The binder covered a patch of β-strands and adjoining loops, edged by a helix, on the molybdopterin synthase sulfur carrier subunit from Phycisphaerae. Nothing here was measured: the structures were predicted, and every binding outcome was inferred from them.

Target sequence: MKVDVLLFAQLADAVGARSLSVDMADGATVDDVMTRLAETHEPIRVMRETIAVALDERYVGEGTRVRDGCTLALIPPVSGG

Starting antibody Fv: VH: EVQLVESGGGLVQPGGSLRLSCAASGYTGSNDYLNWVRQAPGKGLEWVGDIYPALGILNYNQNFKDRFTISRDKSKNTAYLQMNSLRAEDTAVYYCARMTATIINDEYPTYWGQGTLVTVSS VL: DIQMTQSPSSLSASVGDRVTITCRASESVSNESRNHLNWFQQKPGKAPKLLIYSASSLQSGVPSRFSGSGSGTDFTLTISSLQPEDFATYYCHQYLKTEAAFGQGTKVEIK

Binder residues are marked HC (heavy chain) or LC (light chain) and numbered sequentially along each chain; unmarked residues belong to the target. At the start, CDR-H2 lay against the hydrophobic strand residues L6, F8 and I75, with CDR-H1 at T71 and CDR-H3 at D4 and L6. The light chain followed the stretch from G16 to S21. Both chains met R18, which formed a salt bridge with HC D50 and hydrogen bonds with the CDR-L3 backbone. Each candidate carried one replacement and was compared with the baseline, the best design so far.

## Candidate 1: HC L55K

HC L55K, in CDR-H2, underperformed the starting design in silico. The leucine had rested on I75. Lysine kept that contact, reached Y59 and hydrogen-bonded to the E57 backbone, while HC K74 gained a salt bridge with E57. The cost of placing a charge against a largely hydrophobic surface may have outweighed these additions.

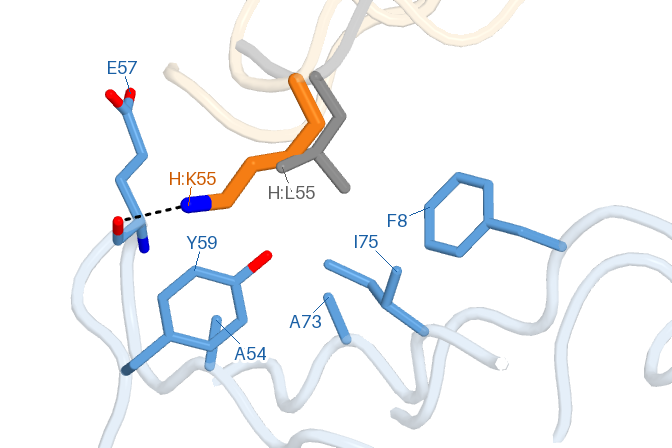
HC L55K, with the old side chain gray, the new one orange and target residues, including E57, Y59 and I75, blue. In every panel, a dashed line is a polar contact in that particular model; the text counts only contacts that most of the models share.

## Candidate 2: HC Y52M

With HC Y52M in CDR-H2, the modelled interface deteriorated sharply. Tyrosine had packed against L6 and F8. The methionine variant could not be placed reliably on the target, so its contacts could not be read. A flexible chain was probably a poor substitute for the flat ring.

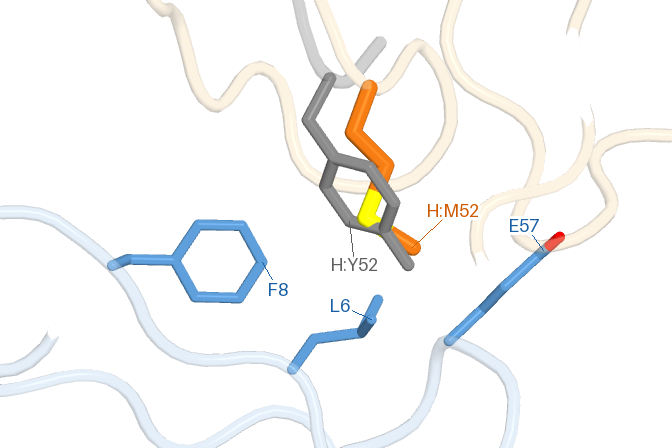
HC Y52M, shown with target L6, F8 and E57.

## Candidate 3: HC T102I

The CDR-H3 replacement HC T102I underperformed in silico. Both side chains lay against D4, so the contacts did not explain the result. Threonine's hydroxyl may simply be a better neighbour for a carboxylate.

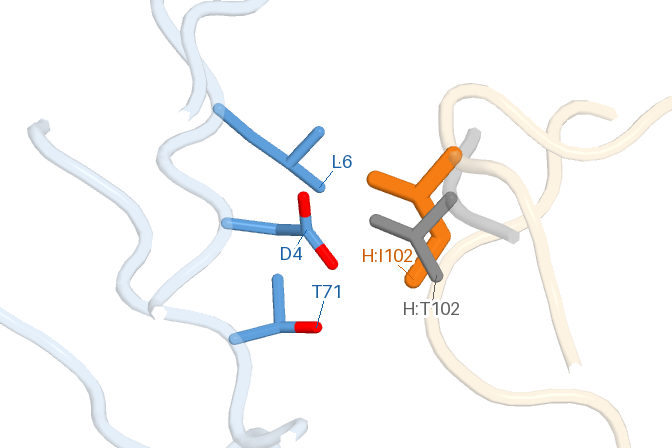
HC T102I beside target D4, L6 and T71.

## Candidate 4: HC N31W

The modelled interface deteriorated when CDR-H1 received HC N31W. Asparagine had both touched T71 and hydrogen-bonded to it. Tryptophan spread over L6, D56, E57, T71 and A73 but gave up the hydrogen bond. Wider coverage apparently did not repay the loss of a small, well-placed polar group.

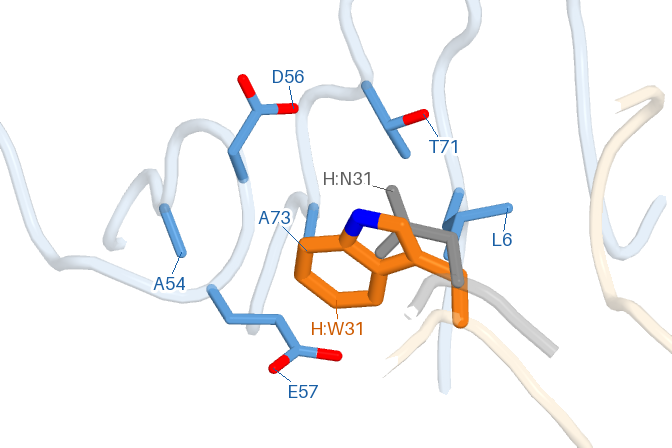
HC N31W among target L6, D56, E57, T71 and A73.

## Candidate 5: LC T98Q

LC T98Q, in CDR-L3, fell short of the baseline in silico. The threonine's backbone had hydrogen-bonded to R18. Glutamine instead bonded to D13 and the A9 backbone and leaned on A9 and A12. The lost link to R18 may have mattered more than these gains.

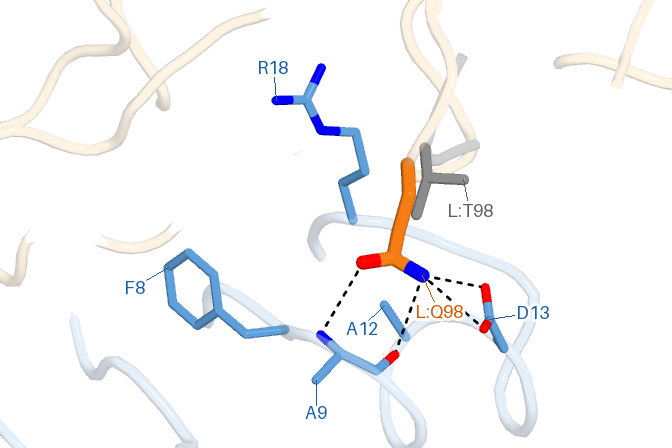
LC T98Q with target A9, A12, D13 and R18.

## Candidate 6: LC A100L

LC A100L, in CDR-L3, outperformed the starting design in silico and became the baseline. Alanine had only grazed R18, whereas leucine was long enough to pack against it. Arginine offers a hydrocarbon stem as well as a charge, and the added packing plausibly steadied it among its polar partners.

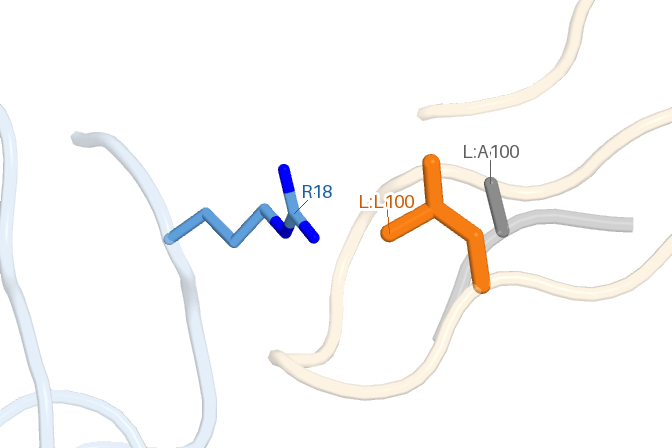
LC A100L next to target R18.

## Candidate 7: HC Y52H

In CDR-H2, HC Y52H underperformed the new baseline by a wide margin in silico. Histidine retained the tyrosine's contact with F8 but lost L6, and the binder shifted. HC N31 left T71 and HC A54 left E57, while HC I57 met A9 and LC S33 gained a hydrogen bond to S21. Together with the methionine result, this suggested that the larger ring helped set the binder's position.

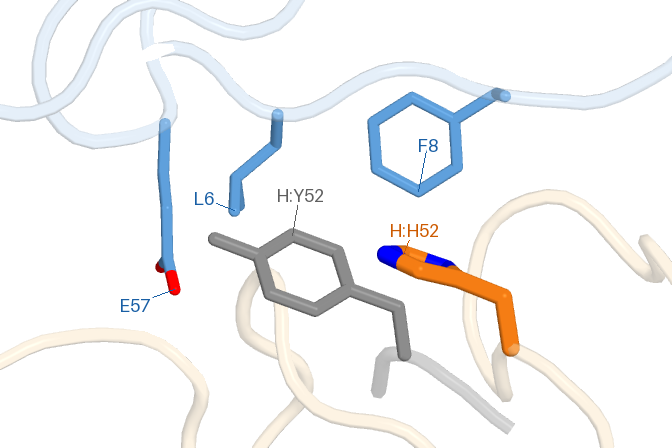
HC Y52H, shown with target L6, F8 and E57.

## Candidate 8: LC K97R

LC K97R, in CDR-L3, left the modelled interface about level and was not carried forward. Arginine preserved the packing on G16 and the backbone hydrogen bond to R18, and added a bond to the G16 backbone. A close approach of like charges, LC R34 and target K2, also disappeared. Neither change brought a clear benefit.

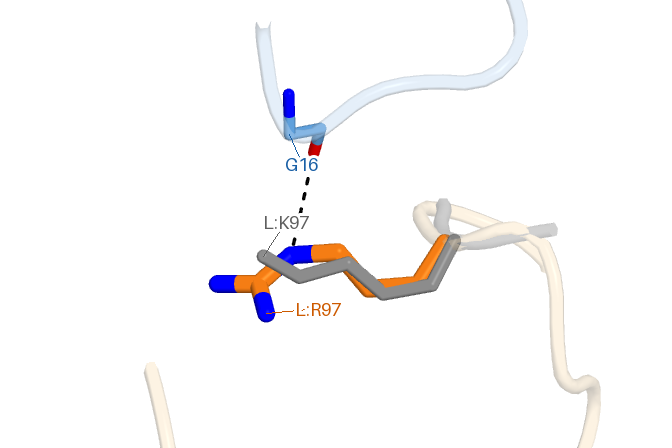
LC K97R beside target G16.

## Candidate 9: HC A101W

A steep deterioration of the modelled interface followed HC A101W in CDR-H3. Alanine had sat against L6, but tryptophan found no stable contact with the target. HC S30 lost a hydrogen bond to E57 and LC K97 its packing on G16, although HC N59 reached R18. The indole was probably too large for the space.

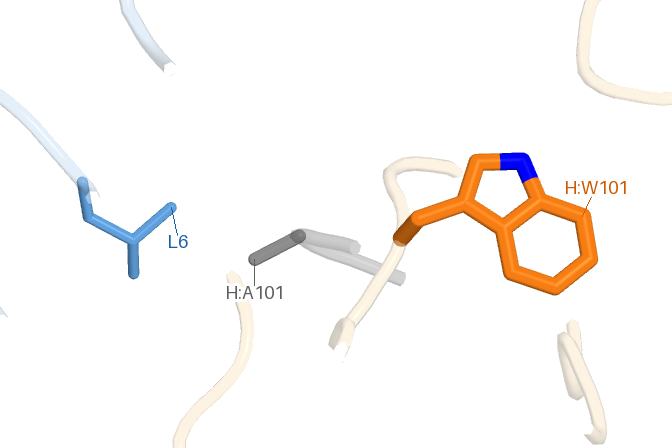
HC A101W with target L6.

## Candidate 10: HC A101P

At the same position, HC A101P underperformed heavily in silico. The L6 contact vanished, and proline made no lasting contact in its place. HC S30 now bonded to E57 through its backbone instead of its side chain. Proline is compact, so its restricted geometry and missing amide hydrogen were likelier causes than bulk.

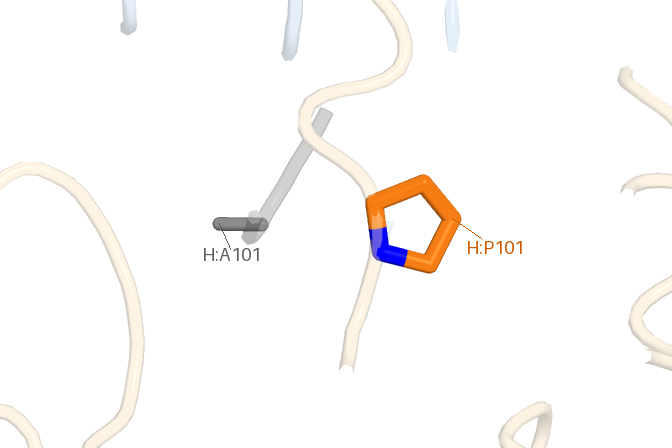
HC A101P, with the old binder laid onto the new pose and no target residue near enough to draw.

## Candidate 11: HC A101D

HC A101D put a charge into CDR-H3, and the modelled interface deteriorated. Aspartate exchanged the L6 contact for packing and a salt bridge with R18, plus a backbone hydrogen bond to S19. HC Y33 also met R18, but the LC K97 backbone lost its bond to that arginine. Every replacement of this alanine gave up L6, suggesting that its methyl group fitted there particularly well.

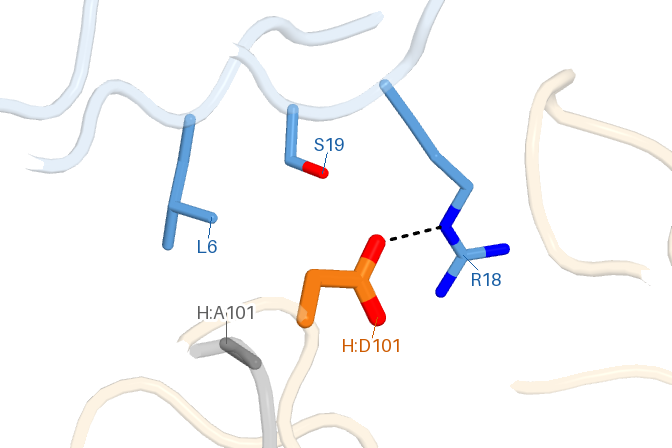
HC A101D among target L6, R18 and S19.

## Candidate 12: LC T98K

LC T98K, in CDR-L3, roughly matched the baseline in silico and was not kept. In this baseline, threonine hydrogen-bonded to D13 and, through its backbone, to R18. Lysine formed a salt bridge with D13 and lay along A9, A12 and D13. Unlike glutamine, it preserved the R18 bond, which may explain why it was tolerated. Losses elsewhere, including the bond from LC E32 to H41, perhaps offset its gains.

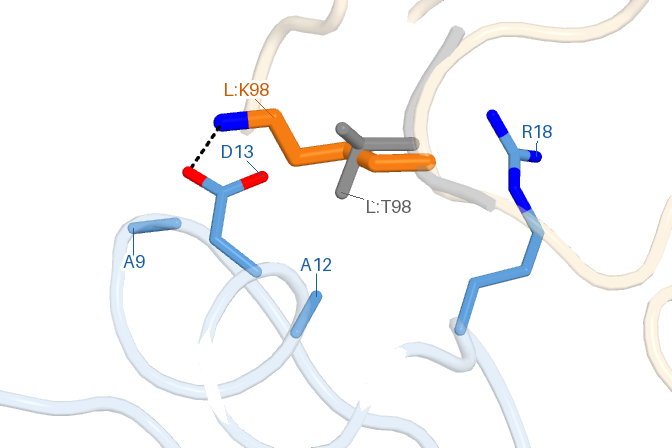
LC T98K with target A9, A12, D13 and R18.

## Candidate 13: LC L100N

With LC L100N in CDR-L3, the design underperformed in silico, so leucine stayed. Packing against R18 dwindled to a glancing touch, and the LC K97 backbone lost its bond to R18, although HC Y33 gained contact there. Asparagine has a similar shape to leucine but is smaller and polar, which pointed to nonpolar bulk as the useful property.

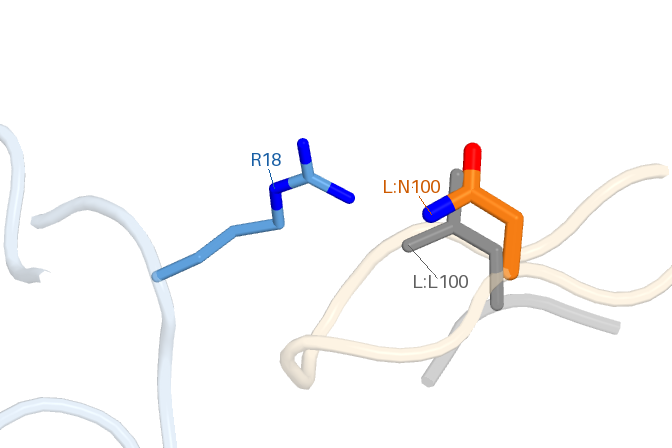
LC L100N next to target R18.

## Candidate 14: HC L55F

HC L55F, in CDR-H2, improved the modelled interface greatly and joined LC A100L in the baseline. Where leucine had packed only against I75, phenylalanine covered target F8, A54, E57, Y59, A73 and I75. HC Y52 gained packing and a hydrogen bond with E57 as HC S30 lost its bond there, and HC Y33 settled against R18. The broad ring seemed to fill this mostly hydrophobic patch without the charge that lysine had brought.

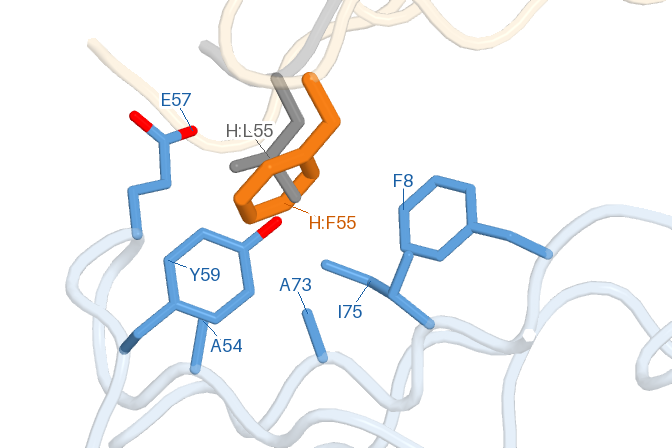
HC L55F among target F8, A54, E57, Y59, A73 and I75.

## Candidate 15: HC F55M

HC F55M, at the same CDR-H2 site, markedly underperformed in silico, and phenylalanine was retained. Methionine still reached target A54, E57, Y59 and I75 but missed F8 and A73, and HC Y52 lost its hold on E57. Hydrophobicity alone appeared insufficient; the ring's width and rigidity probably mattered too.

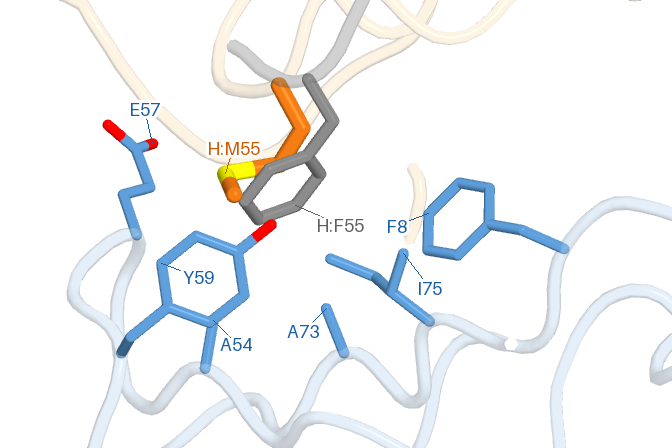
HC F55M among target F8, A54, E57, Y59, A73 and I75.

## Candidate 16: LC R34H

After LC R34H in CDR-L1, performance in silico was essentially unchanged, and the baseline stood. Arginine had made a salt bridge with D4 and a hydrogen bond to S19, while histidine merely brushed S19. LC N31 gained a hydrogen bond to the S19 backbone. Either that compensated, or the arginine's contacts had contributed little overall.

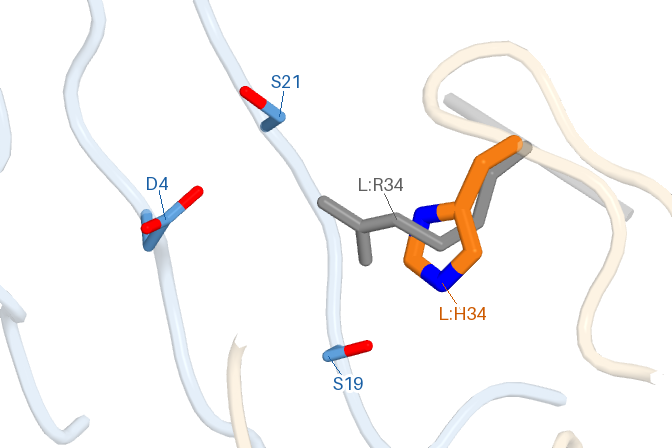
LC R34H with target D4, S19 and S21.

## Final design and target preferences

The best design was candidate 14, carrying LC A100L and HC L55F. It far outperformed the start in silico, and its interface was predicted with confidence.

Final sequence: VH: EVQLVESGGGLVQPGGSLRLSCAASGYTGSNDYLNWVRQAPGKGLEWVGDIYPAFGILNYNQNFKDRFTISRDKSKNTAYLQMNSLRAEDTAVYYCARMTATIINDEYPTYWGQGTLVTVSS VL: DIQMTQSPSSLSASVGDRVTITCRASESVSNESRNHLNWFQQKPGKAPKLLIYSASSLQSGVPSRFSGSGSGTDFTLTISSLQPEDFATYYCHQYLKTELAFGQGTKVEIK

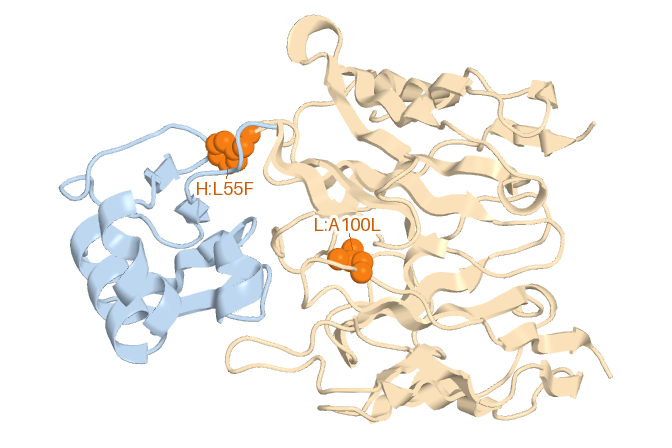
The whole final complex, with the target pale blue, the binder pale orange and the side chains from HC L55F and LC A100L as orange spheres.

The predictions favored aromatic rings over the target's hydrophobic strands: phenylalanine at HC 55 for the patch around F8, A73 and I75, and tyrosine at HC 52 across L6, F8 and E57. They also favored surrounding R18, with leucine at LC 100 adding nonpolar packing to the HC D50 salt bridge and the CDR-L3 backbone bonds. Every candidate seen to lose one of those backbone bonds underperformed, though other contacts changed too. Small residues were preferred elsewhere: alanine at HC 101 against L6, threonine at HC 102 beside D4, and asparagine at HC 31 bonding to T71. LC 34, LC 97 and LC 98 tolerated histidine, arginine and lysine respectively, without clear gain.

The models argued against lysine or methionine at HC 55, a smaller ring or flexible chain at HC 52, and bulk, proline or negative charge at HC 101. They also disfavored larger hydrophobic residues at HC 31 and HC 102, and amides at LC 98 and LC 100. Reaching more target residues did not improve predicted binding when it cost a well-placed hydrogen bond or a close nonpolar fit.